# Designing a minibinder for aspartate 1-decarboxylase

The target is aspartate 1-decarboxylase: MLRTMMTAKIHRATVTHADLHYVGSVTVDRDLLDAADILVGERVSIVDVTNGARLDTYTIAGERGSGVLGINGAAAHLVDVGDVVILIAYGQMTTEEARALEPRVVHVDVGNRIRAVDADPTAPPAPGLERSPLAEPV

The starting minibinder is: GEEEKRRYAEEVAERVARIAFEAHKAGRYGEVIQLLRELIKYAKYPEEVLEAILRIAKESGQDVGFVISATERLLERVRREARAAQ

Computed backbone of the complex, before any changes:
């Protein structure tokens, strides 16, 4: 059985560009894509934290270190420059692969510079949890 | 008064525009947006400062098209939000 799992997230990035006249896509600083392990051309969901809009599109690479996050095409009716968004990538995998998955959550500042990369919220709350006395009945 | 507001806007806009132009020249678009959003949050007269930045950028003769377009978009947003708050 294949499961659809969140594989990556670029969390609370700021939209730098919104242009109705380009082909529908999202332009993302290549450094952010690399940190999230999101491929160029990969499907992503975009959630606009500012207004609640949700949409799906595919990625194209923006210049490294630019902080670019450009909403291209009709999505520019829903998402505006200065909005805060979350980009979410999903993957299909077996249950075994899902249990071994180490998703990537990329946290950025308002300039879209990387602040931190951490694991999916479903990962253990801290390194070494499997050694916690609370996790083992005695 | 109006003269105090104009002097404030011109002084802040000149400083912010210089920083924005350097960031644009370096291709750091996220930093331009960060600068303008911080301006909107903290400036005494954000609409007037954004208007002055736009004028400075357009009159500069420099290749700063992103600063112009970003400032136009954020100014429009500030004006819209000001009308909605009335």
């Amino acid at each position: 059985m294949l499961r659809t799992m969140m594989t990556a997230k670029i969390h609370r990035a700021t939209v730098t560009h919104a242009d109705l006249h380009y082909v529908g896509s999202v332009t993302v600083d290549r450094d952010l894509l690399d940190a999230a392990d999101i491929l160029v051309g990969e499907r992503v969901s975009i959630v606009d934290v500012t207004n609640g809009a949700r949409l799906d599109t595919y990625t194209i690479a923006g210049e490294r270190g630019s902080g670019v996050l450009g909403i291209n095409g009709a999505a520019a009716h829903l998402v505006d420059v200065g909005d805060v968004v979350i980009l979410i990538a999903y993957g299909q995998m077996t249950t075994e692969e899902a249990r071994a998955l180490e998703p990537r959550v990329v946290h950025v500042d308002v300039g879209n510079r990387i602040r931190a990369v951490d694991a999916d919220p479903t990962a253990p709350p801290a390194p070494g949890l499997e050694r916690s006395p609370l996790a083992e009945p005695v | 008064g109006e003269e105090e507001k104009r002097r404030y806007a011109e002084e802040v806009a000149e400083r912010v525009a210089r920083i924005a132009f350097e960031a644009h020249k370096a291709g750091r678009y996220g930093e331009v947006i960060q600068l303008l959003r911080e301006l909107i949050k903290y400036a005494k007269y954000p609409e007037e400062v954004l208007e002055a930045i736009l004028r400075i950028a357009k009159e500069s003769g420099q290749d700063v098209g992103f600063v112009i377009s970003a400032t136009e978009r954020l100014l429009e947003r500030v004006r819209r939000e000001a009308r909605a708050a009335q």

All structures and outcomes here come from computation, not from experiment.

## G30N, Q34M and L74Y

The binder's G30 forms a backbone hydrogen bond with target S66, Q34 rests against target V110 and G111, and L74 grazes target V81 and G82. Does replacing all three gain binding?

No, a large loss is predicted, with no reliable bound structure. Any of the three could be responsible. The starting design remains the template, the sequence we build on.

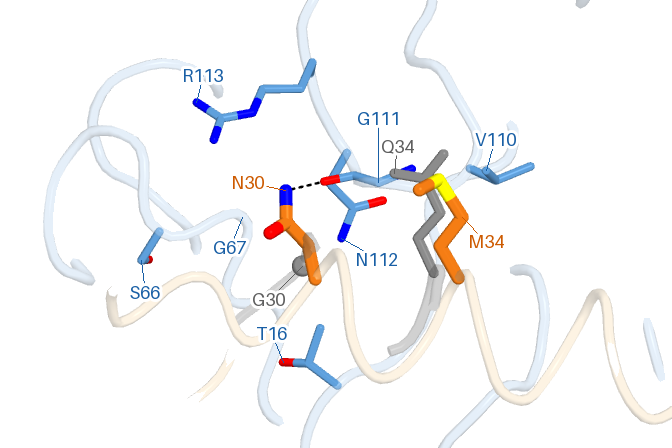
G30N and Q34M near target S66, V110 and G111, with old side chains gray, new ones orange and target residues blue. In every panel, a dashed line is a polar contact in that particular model; the text goes by what most predictions agree on, which may be fewer bonds.

## R77I

The binder's R77, on helix 4, forms a salt bridge with target D83 and a hydrogen bond to the backbone of target V81. Does isoleucine compromise binding?

Yes, predicted binding is severely compromised, and no convincing complex emerges. Isoleucine can make neither polar contact, which probably explains the drop.

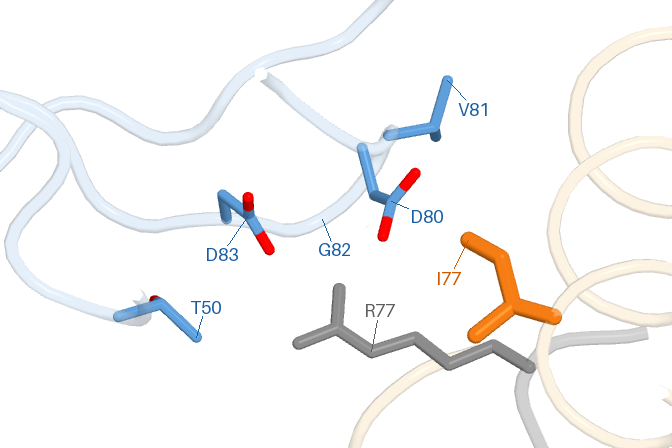
R77I beside target V81 and D83.

## I33V

On helix 2, the binder's I33 leans on target T16. Does valine reduce the binder's hold?

No, the modelled hold is about the same, so the template keeps isoleucine. V33 touches target T16 and V81, suggesting that either branched hydrophobic side chain fits.

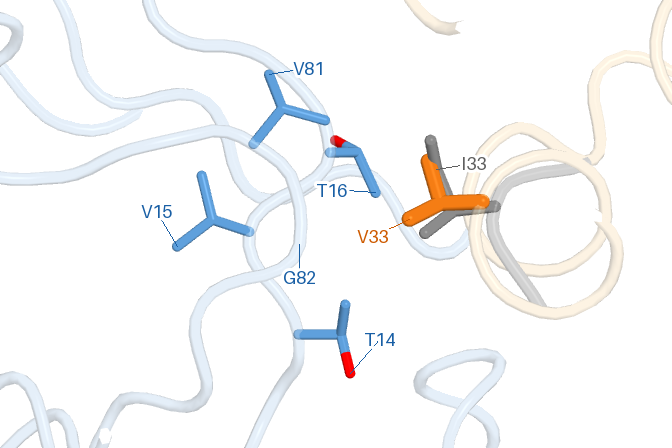
I33V with target T14, T16 and V81.

## G27L, F66N and L74H

The binder's loop residue G27 brushes target S66, F66 sits against target T16 and H17, and L74 skims target V81 and G82. Does this mutant raise, lower or preserve binding?

It lowers predicted binding sharply and leaves the binder's placement uncertain. Losing the aromatic packing of F66 is one plausible cause, but this mutant cannot separate the three substitutions.

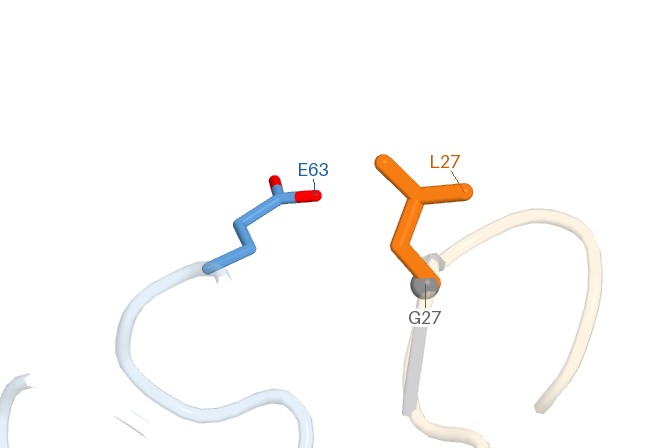
G27L near target E63, with the mutant overlaid on the template's pose.

## E38I

The binder's E38, on helix 2, only just reaches target V110. Will isoleucine let the binder engage more strongly?

No, it is expected to engage far less strongly, and no dependable pose is found. So faint a contact does not explain the loss.

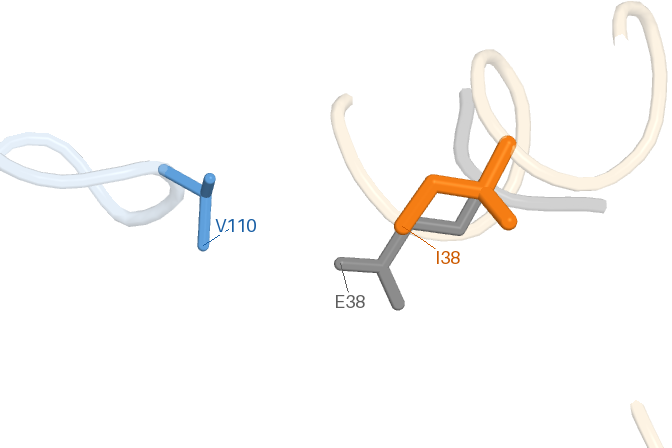
E38I next to target V110.

## Y29L

The binder's Y29, on helix 2, lies against target H17 and shares a backbone hydrogen bond with target S66. Should Y29L count as a gain-of-binding mutant?

No, it is predicted to lose binding, and its contacts are unresolved. Leucine retains the backbone groups, so the likelier problem is losing the flat ring beside the histidine.

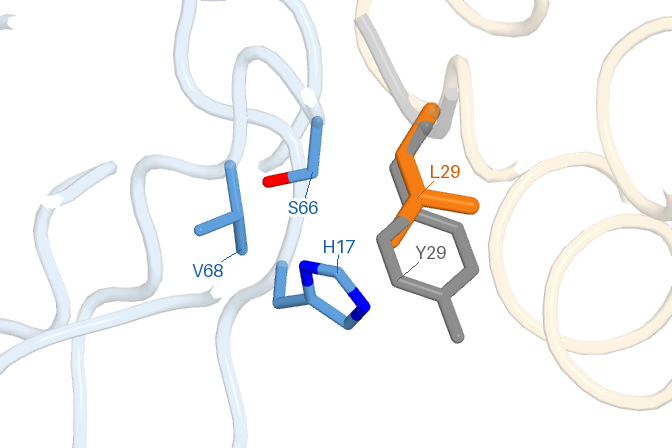
Y29L with target H17 and S66.

## R37L

On helix 2, the binder's R37 presses against target G82 and hydrogen-bonds to its backbone. Is binding compromised by leucine?

It isn't; predicted binding is much stronger, and R37L enters the template. L37 still contacts target G82, without the hydrogen bond. This spot may favor a compact hydrophobic group over a long, charged one that is costly to shield from water.

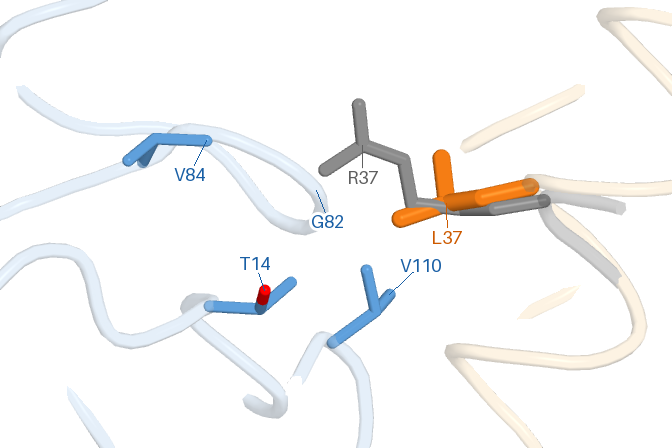
R37L among target T14, G82 and V110.

## R77N

In the new template, R77 still bonds to target D83 and the backbone of target V81. Does a small polar asparagine loosen the hold?

Yes, the computed hold is greatly reduced. N77 makes only glancing contact with target D80 and V81. It lacks the charge for a salt bridge and is probably too short for the hydrogen bond.

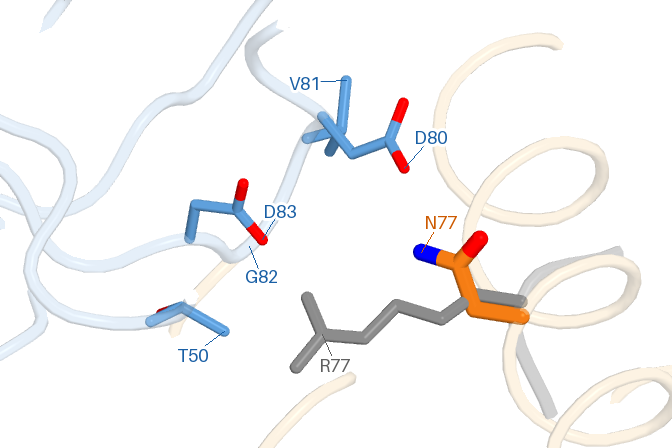
R77N near target D80, V81 and D83.

## R77W

Consider tryptophan in place of the same arginine, with its links to target V81 and D83. Does binding rise, fall or hold steady?

It falls steeply in the prediction, which offers no trustworthy complex. Bulk apparently cannot replace a positive charge on a long, flexible arm.

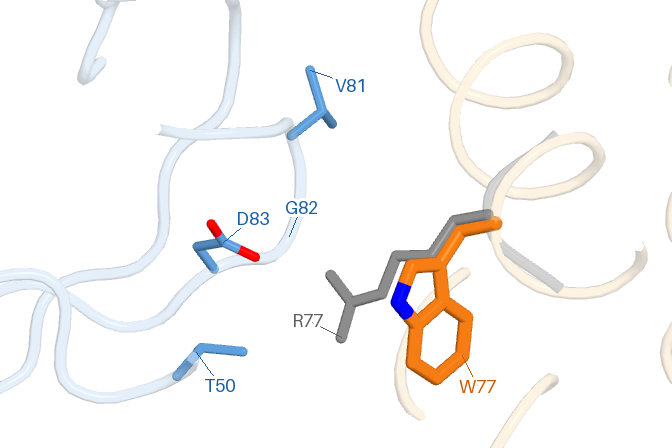
R77W superimposed on the template's pose, beside target V81 and D83.

## G30L, E31D and R77F

The binder's G30 pairs with the backbone of target S66, while E31 and R77 form salt bridges with target R113 and D83, respectively. Will this mutant engage more strongly?

No, modelled engagement is far weaker, with no settled pose. Losing R77 could suffice, given the earlier mutants, so we learn little about G30L or E31D.

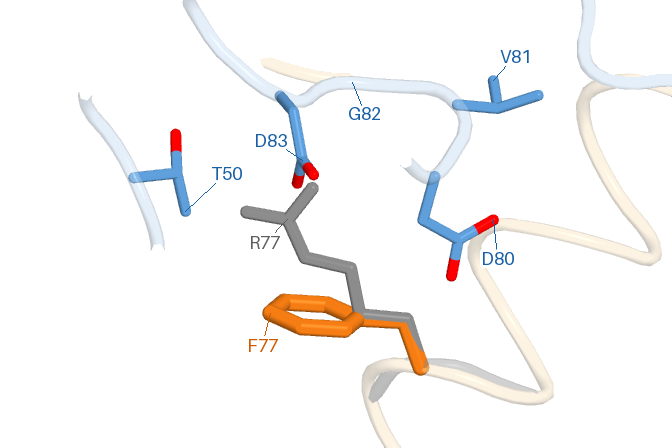
R77F placed on the template's pose, near target D80, V81 and D83.

## G30S

The binder's G30, on helix 2, meets target S66 backbone to backbone. Is serine here a gain for binding?

No, it brings a large predicted loss, and the binder cannot be placed reliably. The chains probably approach too closely for even a small side chain, which would also fit the mutants containing G30N and G30L.

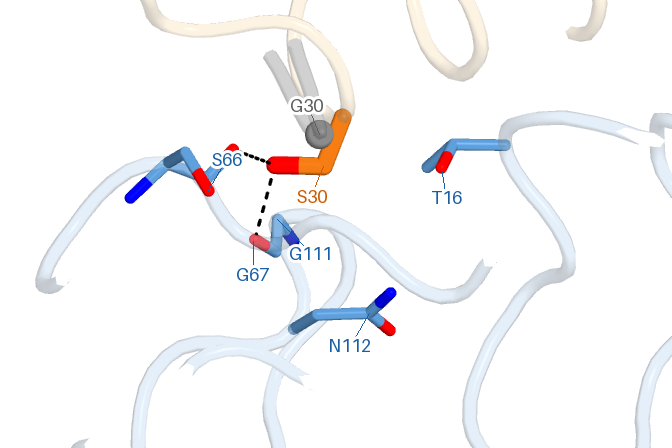
G30S beside target S66, G67 and G111.

## R73Y

On helix 4, the binder's R73 makes a salt bridge to target D80, bonds to the backbone of target A18 and touches target V81. Does tyrosine compromise binding?

Yes, predicted binding is weaker. Y73 rests on all three residues and hydrogen-bonds to target D80. Elsewhere, binder R77 gains contact with target D80, and binder Q34 loses target G111. The added packing seemingly cannot repay the lost salt bridge and backbone bond.

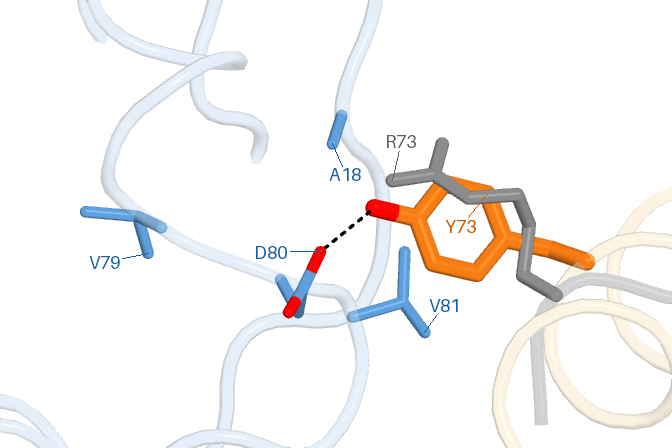
R73Y with target A18, D80 and V81.

## Q34G

In the current template, Q34 on helix 2 contacts target V110 and G111 and hydrogen-bonds to target R113. Does removing its side chain reduce the hold?

No, the predicted hold becomes firmer, and Q34G joins R37L in the template. G34 hardly meets the target, but binder L37 and E38 now both settle against target V110. Removing glutamine may let the helix sit closer.

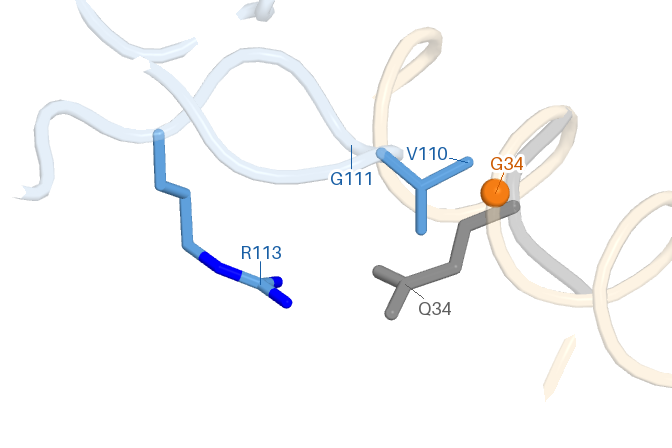
Q34G facing target V110, G111 and R113.

## G30T, I33W and R77H

The binder's G30 bonds to target S66, I33 touches target T16, and R77 links to target V81 and D83. Does changing all three raise, lower or preserve binding?

It lowers computed binding drastically, leaving no clear bound arrangement. Positions 30 and 77 are both sensitive on their own, so the tryptophan cannot be judged.

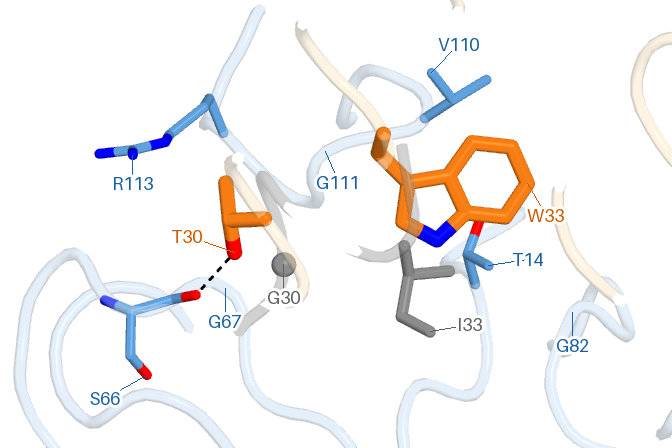
I33W and G30T amid target T14, S66, G82 and V110.

## G27L

The binder's G27 sits in a loop, in light contact with target S66. Will leucine alone make the binder engage more strongly?

No, about as strongly in the prediction, and the template keeps glycine. L27 merely brushes target E63 and S66. This points to F66N, L74H or both as the cause of that earlier triple mutant's loss, although the template has since changed.

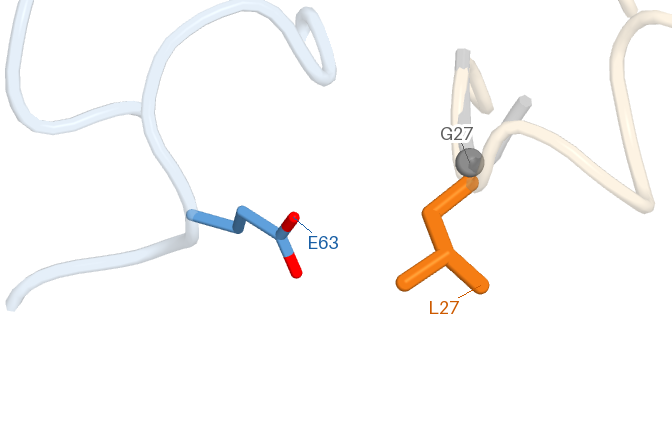
G27L alongside target E63.

## V12L, I19M and I33V

The binder's V12 and I19, on helix 1, have no consistent target contact, while I33 rests on target T16. Should this be considered a gain-of-binding mutant?

Yes, it gains predicted binding, and all three substitutions are kept. L12 reaches target L134 and V138, M19 meets target R131 and P133, and V33 contacts target T14, T16 and V81. Binder R15 and V16 also pick up target P133, and binder L35 picks up target L129.

The longer side chains on helix 1 may help recruit the target's C-terminal loop. I33V was neutral in an earlier template, which fits that idea, but no single substitution can take the credit.

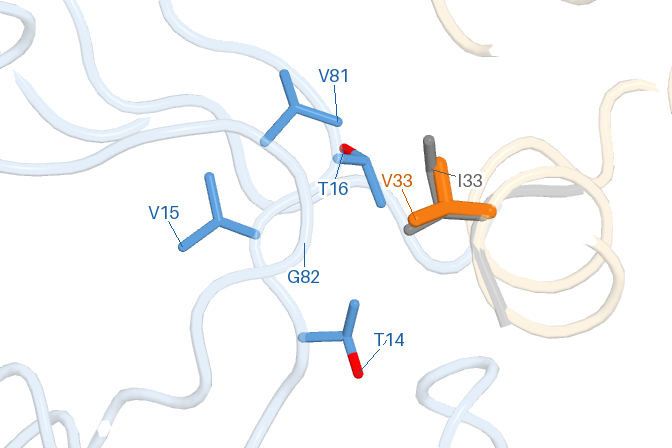
I33V near target T14, T16 and V81, with the previous binder overlaid on the new pose.

## What this target wants from a binder

The best design carries V12L, I19M, I33V, Q34G and R37L, and is predicted to bind far better than the start, with a confidently modelled interface: GEEEKRRYAEELAERVARMAFEAHKAGRYGEVVGLLLELIKYAKYPEEVLEAILRIAKESGQDVGFVISATERLLERVRREARAAQ

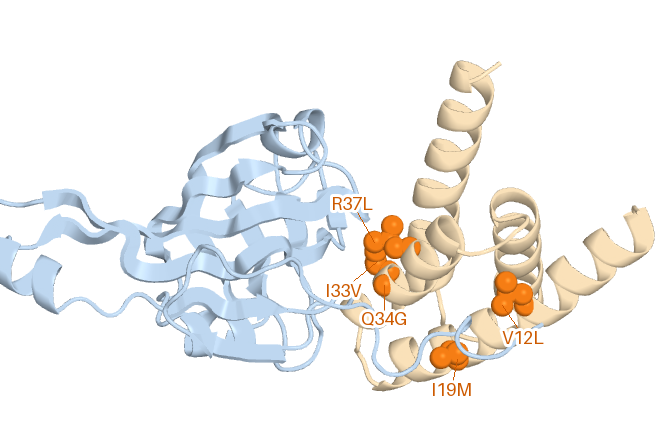
The final complex, with the target pale blue, the binder pale orange and side chains that differ from the start as orange spheres.

On binder helix 2, the predictions favor a close fit: an aromatic ring at 29, glycine at 30 and 34, valine or isoleucine at 33, and leucine at 37. They also favor keeping E38, which in the final model hydrogen-bonds to target S132 and the backbone of target L129.

On helix 4, they favor arginines at 73 and 77, paired with target D80 and D83. Binder F66 and L74 look worth keeping, and L12 and M19 on helix 1 appear to suit the target's C-terminal loop, though all four positions were changed only in combinations.

The predictions argue against adding a side chain at binder position 30, trading Y29 or E38 for an aliphatic residue, or giving up the arginine at 73 or 77.